# Side-chain swaps in a minibinder against adenovirus E3 20.1 kDa glycoprotein

The site on the Early E3 20.1 kDa glycoprotein of human adenovirus B serotype 3 posed a problem of mixed chemistry. Its strands presented tyrosines and aliphatic side chains, while its loops interspersed aromatic rings with charges. A binder had to cover the nonpolar surface without leaving polar groups buried and unpaired.

The target sequence was: MASVTALIIASIVTVAHGQTIVHITLGHNHTLVGPPITSEVIWTKLGSVDYFDIICNKTKPIFVICNRQNLTLINVSKIYNGYYYGYDRSSSQYKNYLVRITQPKLTVPTMTIIKMANKALENFTSPTTPNEKNIPNSMIAIIAAVALGMALIIICMLLYACYYKKFQHKQDPLLNFNI

The starting design, a 72-residue minibinder with three helices, was: MTKDELAREFLDAMIDYYEEGGRPDPDDPDVVELRAGFEAVQENGSPEGDELLYALVAAALAYIERERARRQ

Computed backbone of the complex, before any changes:
């Protein structure tokens, strides 16, 4: 009875346009279904420890089994978290999944630990700054600064991508960039 | 470009890069930033087309194409 709840959580799959969230219980196996094949599906993982990687035929650091369409994750651990894309090059069809590994519930109530962490966090994040100048919207300013920082990073990455597309028409500036 | 077109272009480039023997350098600051971005997005990811995810995919594509050109 207790393990039925964990199995149900492990099997929750949210089907949405363009991405499916898959929750897998730690230590379990799970099969991601690839696109309808016309050739062999190639699987790519994003957000791994090292970067983005092609993972079929790998046994380390994660153990996966590809057949011609599907990817089976074996004995999952936290390093299996991330985005998975199964791609059939001949048809240009793909499926993408967000895999999240969940741990079995601890014997110690997690809510008690969360309450203690939140209380400690409140002590750290107390807004008693000695140099504040009666700025009632200072929290809004901080949130806006964080949002702008993220937007600038995204814009820089998009400009870099656009610049790389123009690279196929121009060269040499990118070589200097690497030095 | 649409999200689908971007994903396919990225996946094609990634496969080509891997077949050419290329691998992202884990110590490259651009790869470190991409990894951190993907980790953040997967932590807060939504099932609906995440604009931040596809901005990161575009940046990863740009990295791959830069490195493919370098390896010429």
């Amino acid at each position: 009875m207790a393990s039925v709840t964990a199995l149900i959580i492990a099997s929750i799959v949210t089907v949405a346009h363009g991405q499916t969230i898959v929750h897998i219980t730690l230590g379990h196996n799970h099969t991601l279904v690839g696109p309808p094949i016309t050739s062999e599906v190639i699987w790519t993982k994003l957000g791994s420890v090292d970067y983005f990687d092609i993972i079929c035929n790998k046994t380390k650091p994660i153990f996966v089994i590809c057949n011609r369409q599907n990817l089976t994750l074996i004995n999952v651990s936290k390093i299996y978290n991330g985005y998975y894309y199964g791609y059939d090059r001949s048809s240009s069809q793909y499926k993408n999944y967000l895999v999240r590994i969940t741990q079995p519930k601890l014997t110690v109530p997690t809510m008690t630990i969360i309450k203690m962490a939140n209380k400690a966090l409140e002590n750290f994040t107390s807004p008693t700054t000695p140099n504040e100048k009666n700025i009632p919207n200072s929290m809004i300013a901080i949130i806006a600064a964080v949002a702008l920082g993220m937007a600038l990073i995204i814009i820089c990455m998009l400009l870099y991508a656009c610049y790389y597309k123009k690279f196929q028409h121009k060269q040499d500036p990118l070589l200097n960039f690497n030095i | 470009m649409t999200k689908d077109e971007l994903a396919r272009e990225f996946l094609d480039a990634m496969i080509d890069y891997y077949e050419e023997g290329g691998r992202p350098d884990p110590d490259d600051p651009d790869v470190v930033e991409l990894r951190a971005g993907f980790e953040a997005v997967q932590e807060n990811g939504s099932p609906e087309g995440d604009e931040l995810l596809y901005a990161l995919v575009a940046a990863a594509l740009a990295y791959i194409e830069r490195e493919r050109a370098r390896r010429q």

All structures and binding outcomes were computed predictions, and none was measured experimentally. Each candidate applied swaps to the best binder so far, called the baseline.

Candidate 1. The swaps were Lys3Arg, Arg35Ala and Ala36Arg. Lys3 in helix 1 had grazed target Tyr94; in helix 2, Arg35 had rested against target Val49 and Ala36 had lacked a steady partner. Following the swaps, the predicted complex was more stable, and this became the baseline. The binder shifted, placing Ala35 against target Tyr51, while positions 3 and 36 gained no contacts. A short side chain at 35 may have let the helix approach the target loop, although no swap was isolated.

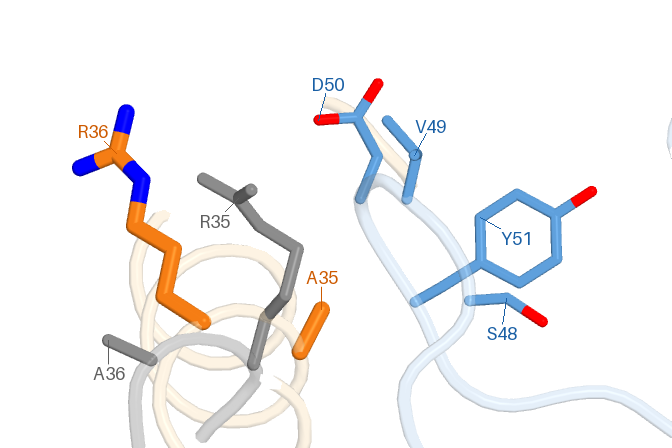
Arg35Ala and Ala36Arg near target Ser48, Val49, Asp50 and Tyr51, with old side chains gray, new ones orange and target residues blue. Dashes in these pictures mark polar contacts in a single prediction; the description keeps to bonds found in a majority of the models.

Candidate 2. Arg3His, Leu11Tyr and Leu53Trp came together. Arg3 had brushed target Tyr94, Leu11 in helix 1 had nestled among target Thr44, Tyr85, Tyr87 and Tyr94, and Leu53 in helix 3 had met target Tyr83. Set against the baseline, the variant's predicted binding was far inferior. It could not be placed reliably, perhaps because large rings overfilled spaces that suited leucine.

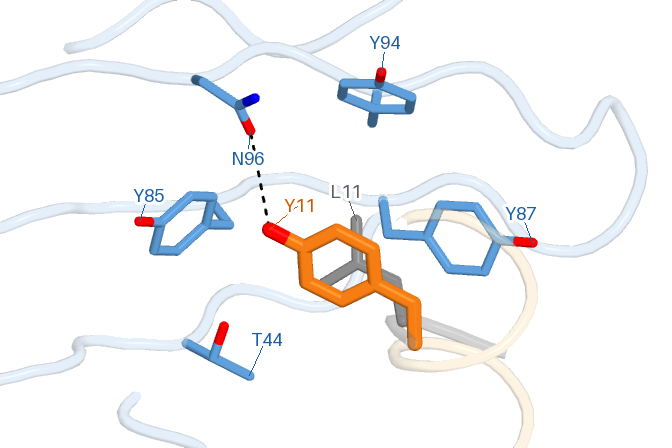
Leu11Tyr with target Thr44, Tyr85, Tyr87 and Tyr94.

Candidate 3. Asp4Trp replaced a helix 1 residue hydrogen-bonded to target Tyr94, and Glu39Thr a helix 2 residue that had skimmed target Ser48. With these swaps made, the baseline was expected to remain by far the better binder. No dependable binding arrangement emerged. Trading a small hydrogen-bond acceptor for a bulky indole was a plausible cause.

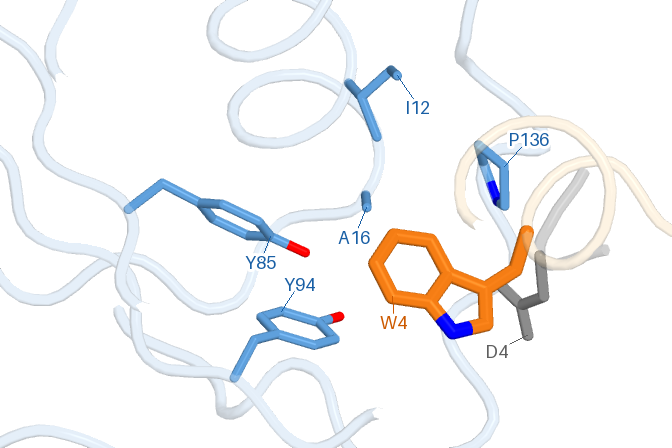
Asp4Trp, with the old binder laid onto the new pose, and target Ile12, Ala16, Tyr85 and Tyr94.

Candidate 4. This combined Phe10Glu, Asp50Gln and Leu53Val. Phe10 in helix 1 had covered target Leu46; in helix 3, Asp50 had lightly touched target Gln19 and Leu53 had met target Tyr83. Computed against the baseline, the outcome was strongly negative for binding. The binder's position became uncertain. Putting a carboxylate in place of a hydrophobic ring was probably costly, though the other swaps may have contributed.

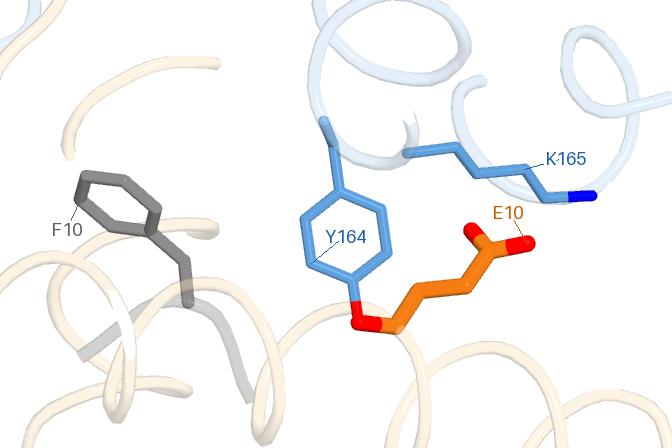
Phe10Glu, with the old binder overlaid on the new pose, and target Tyr164 and Lys165.

Candidate 5. Ala35His and Val41Trp enlarged helix 2 residues that had contacted target Tyr51 and Tyr83, respectively. After these swaps, the modelled complex was much less stable. No reliable placement was found, suggesting that one or both rings crowded the interface.

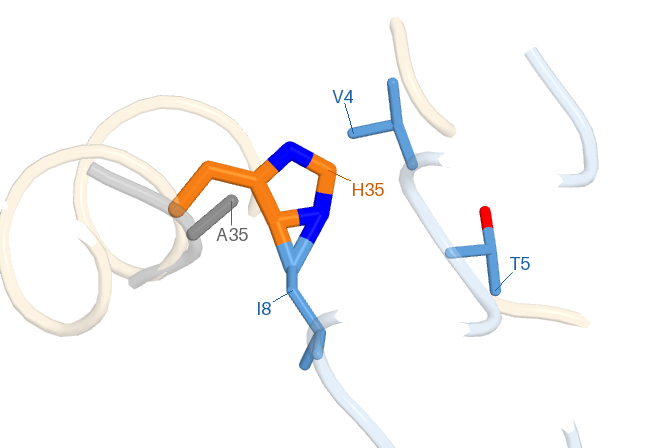
Ala35His, with the old binder overlaid on the new pose, and target Val4, Thr5 and Ile8.

Candidate 6. The swaps were Ala7Phe, Leu53Phe and Ala59Phe. Ala7 in helix 1 had lain against target Tyr94 and Leu53 against target Tyr83, while Ala59 in helix 3 had made no lasting contact. Compared with the baseline, predicted binding was far inferior. Phe7 additionally reached target Tyr85, Phe53 added target Leu46 and Tyr85, and Phe59 stayed unengaged. Binder Leu11, however, lost its contact with that same Tyr85, so the new rings may have displaced better-fitting packing.

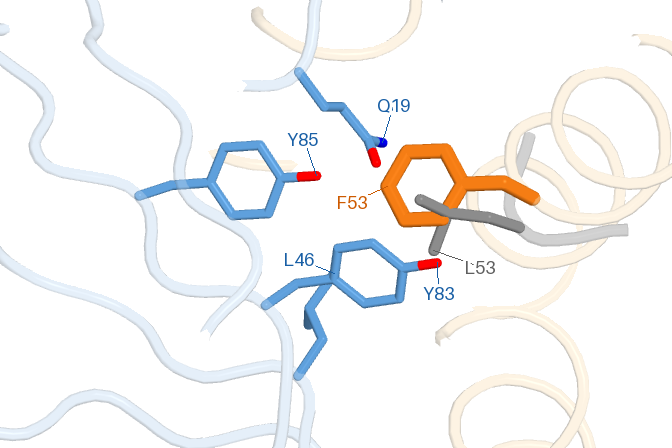
Leu53Phe with target Gln19, Leu46, Tyr83 and Tyr85.

Candidate 7. Met14Ile was combined with Val32Asn and Val41Met. Met14 in helix 1 had touched target Phe52 and Asp53; in helix 2, Val32 had lacked a regular partner and Val41 had met target Tyr83. With the swaps in place, the baseline was predicted to be roughly matched, and it was retained. Ile14 kept only target Phe52, Asn32 grazed target Tyr51, and Met41 preserved the Tyr83 contact. New contacts from binder Asp30 to target Tyr160 and Tyr164 may have offset small losses.

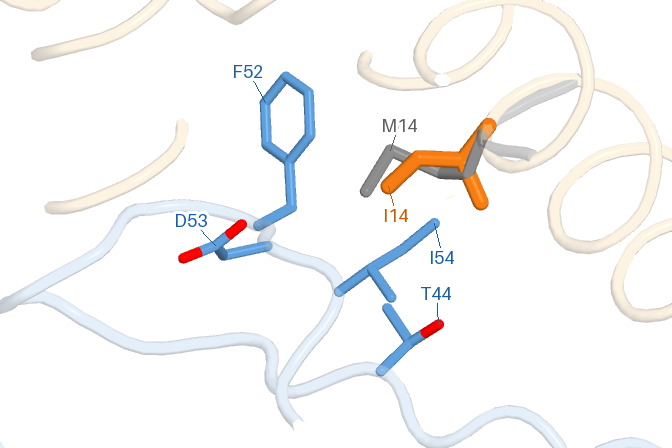
Met14Ile, with the old binder overlaid on the new pose, and target Thr44, Phe52, Asp53 and Ile54.

Candidate 8. This carried Phe38Tyr, Gln42Met and Leu53Phe. In helix 2, Phe38 had contacted target Leu46 and Phe52, while Gln42 had touched target Asn81 and Tyr83 and hydrogen-bonded to the Gly82 backbone. Leu53 had met target Tyr83. Relative to the baseline, the computed outcome was negative for binding. Tyr38 formed hydrogen bonds to the target backbone at Leu46, Asn81 and Gly82, Met42 extended to target Leu98, and Phe53 again added target Leu46 and Tyr85. Binder Met14 and Tyr18 both lost their hold on target Asp53, which may have outweighed those gains.

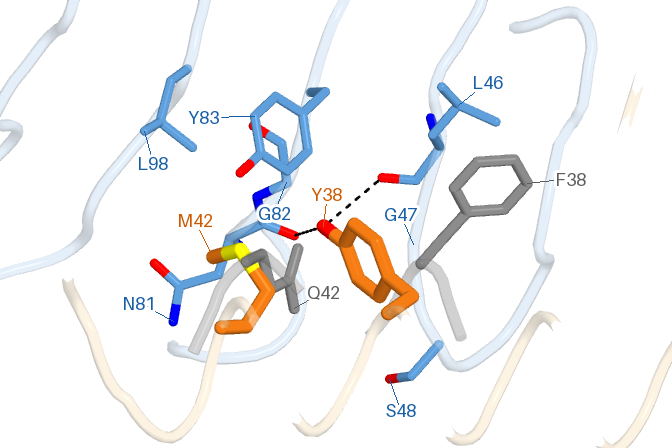
Gln42Met and Phe38Tyr with target Leu46, Asn81, Gly82, Tyr83 and Leu98.

Candidate 9. Asp4Trp, Arg8Gln and Tyr18Leu all lay in helix 1. Asp4 had hydrogen-bonded to target Tyr94, Arg8 had lain along target Ser92 and Tyr94, and Tyr18 had hydrogen-bonded to target Asp53 while touching Ile54. Following the swaps, the predicted complex was far less stable. As with the earlier Asp4Trp candidate, no trustworthy pose resulted. That repetition cast suspicion on the tryptophan, although removing the Tyr18 hydroxyl could also have mattered.

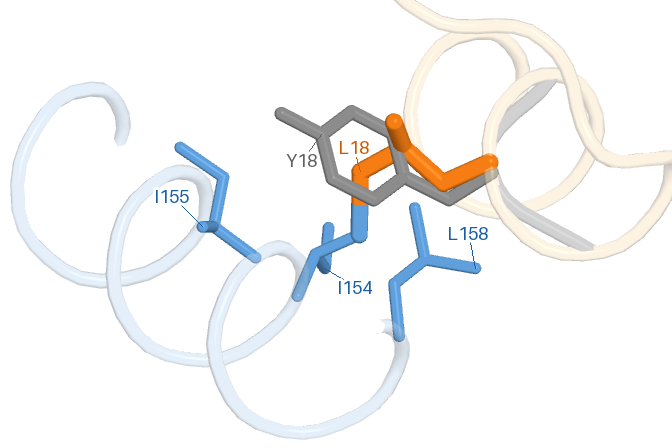
Tyr18Leu, with the old binder overlaid on the new pose, and target Ile154, Ile155 and Leu158.

Candidate 10. Glu39Ala shortened the residue that had skimmed target Ser48, and Ser46Gly changed a loop residue with no steady target contact. Set against the baseline, the variant's predicted binding was superior, and both swaps were carried forward. Ala39 settled against target Ser48, while Gly46 remained unengaged. A methyl group may have fitted this target loop better than a long, charged side chain, but added flexibility from glycine could not be excluded.

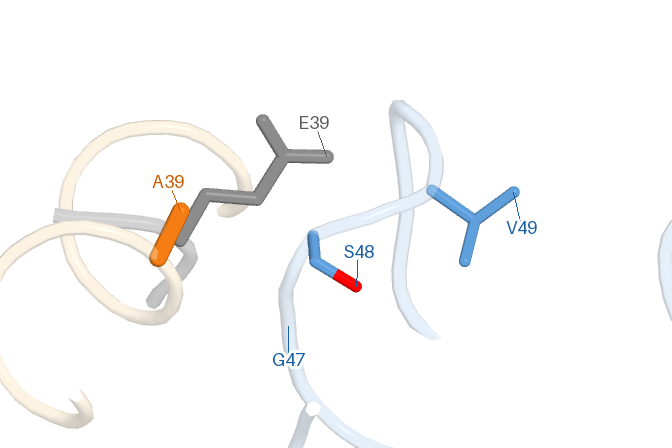
Glu39Ala with target Gly47, Ser48 and Val49.

Candidate 11. The swaps were Met14Leu, Gln42Ala and Asp50Glu. Met14 had contacted target Thr44, Phe52 and Asp53, Gln42 had engaged target Asn81, Gly82, Tyr83 and Arg100, and binder Asp50 had grazed target Gln19. Once these were applied, the baseline was expected to be much the better binder. The pose was too uncertain for contacts to explain the loss.

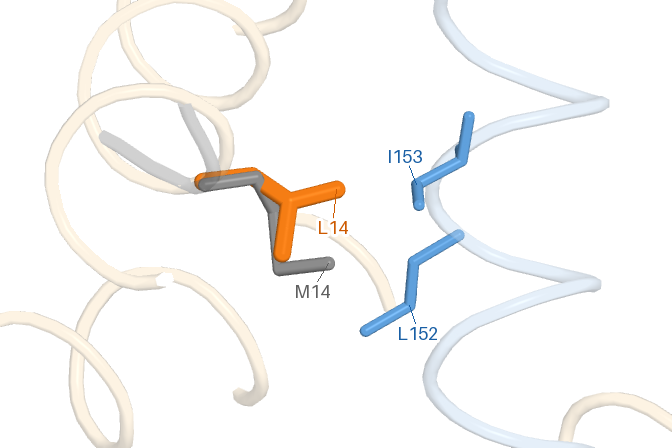
Met14Leu, with the old binder overlaid on the new pose, and target Leu152 and Ile153.

Candidate 12. Met14Leu, at the position touching target Thr44, Phe52 and Asp53, was paired with Arg36Ala, at a position without a steady partner. Computed against the baseline, the outcome was slightly negative for binding. Leu14 exchanged target Asp53 for Ile54, and Ala36 brushed target Ile142 and Val146. Binder Tyr18 and Gln42 lost hydrogen bonds to the target backbone, possibly explaining the dip. Its small size suggested that Met14Leu alone had not caused the preceding collapse.

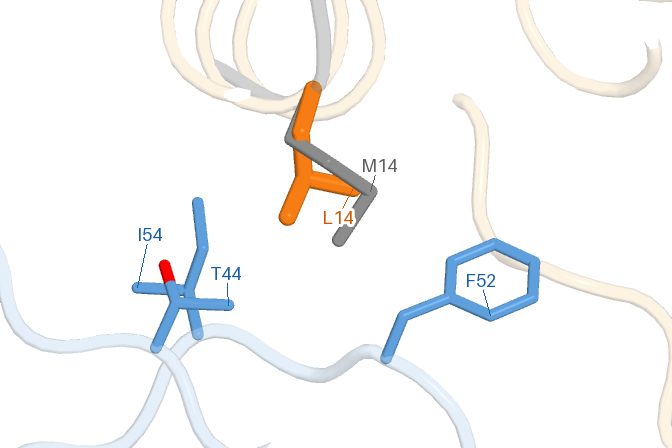
Met14Leu, with the old binder overlaid on the new pose, and target Thr44, Phe52 and Ile54.

Candidate 13. This combined Ala7Thr, Gln42Ala and Gly49Ala. Ala7 had touched target Tyr94, Gln42 had engaged target Asn81, Gly82, Tyr83 and Arg100, and Gly49 in helix 3 had made no lasting contact. After the swaps, the modelled complex was more stable, and this became the baseline. Thr7 added target Tyr85, while Ala42 lay against target Gly82 and Tyr83 and kept its backbone hydrogen bond to Arg100. Binder Glu19 gained a salt bridge to target Arg89, and the Glu43 backbone bonded to target Arg100. Ala49 found no partner but may have steadied its helix. Since Gln42Ala also appeared in candidate 11, the accompanying swaps evidently mattered.

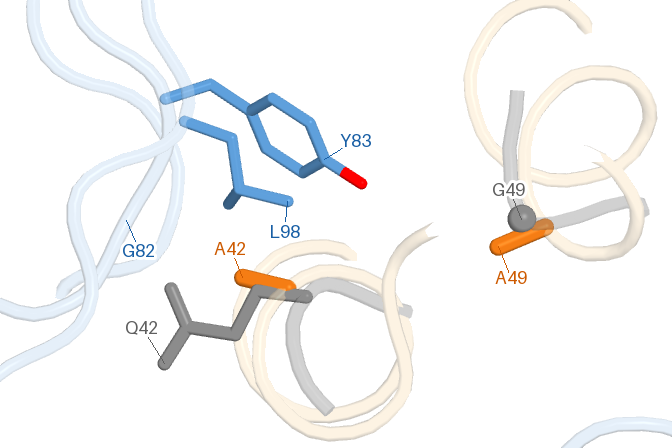
Gln42Ala and Gly49Ala, with the old binder overlaid on the new pose, and target Gly82, Tyr83 and Leu98.

Candidate 14. Glu9Tyr changed an unengaged helix 1 residue, and Phe38Ile replaced the ring resting on target Leu46. Compared with the baseline, predicted binding was inferior. The binder shifted, with Tyr9 reaching target Pro173 and Ile38 touching target Leu46, Gly47, Tyr51 and Tyr83. Binder Leu34, Ala42 and Glu43 lost contacts with target Phe52, Gly82 and Arg100, respectively, so helix 2 may have been less well seated.

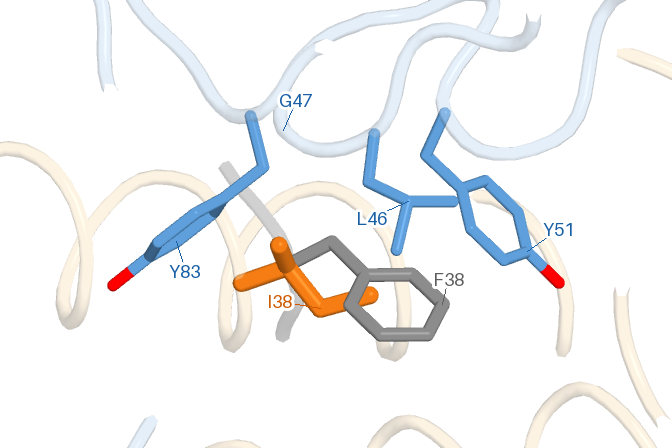
Phe38Ile with target Leu46, Gly47, Tyr51 and Tyr83.

The best design overall was candidate 13, carrying Lys3Arg, Ala7Thr, Arg35Ala, Ala36Arg, Glu39Ala, Gln42Ala, Ser46Gly and Gly49Ala. It was predicted to bind far better than the start, with a confidently modelled interface.

Its sequence was: MTRDELTREFLDAMIDYYEEGGRPDPDDPDVVELARGFAAVAENGGPEADELLYALVAAALAYIERERARRQ

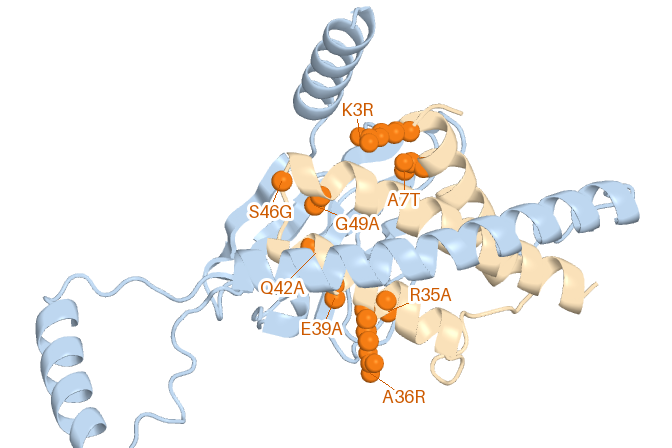
The whole final complex, with the target pale blue, the binder pale orange and side chains that differ from the start as orange spheres.

The predictions favored keeping the hydrophobic face of helix 1: Phe10 on target Leu46 and Phe52, Leu11 among target Tyr85, Tyr87 and Tyr94, Met14 on target Phe52 to Ile54, and Ile15 on target Ile42 and Tyr87. Polar residues bordered this face, with Asp4 bonded to target Tyr94, Tyr18 to target Asp53, and Asp12, Asp16 and Glu19 paired with target Arg89.

In helix 2, they favored alanine at 35, 39 and 42, alongside Phe38 on target Leu46, Arg36 paired with target Asp50, and backbone hydrogen bonds to target Arg100. Aliphatic side chains at binder positions 41 and 53 suited target Tyr83. They disfavored candidates that introduced rings at binder positions 4, 7, 11, 35, 41 or 53, put a charge at 10, or replaced binder Phe38 or Asp50, although these lessons were inferred from grouped swaps. Overall, predicted binding tended to reward small, closely fitting side chains around the existing anchors over added bulk.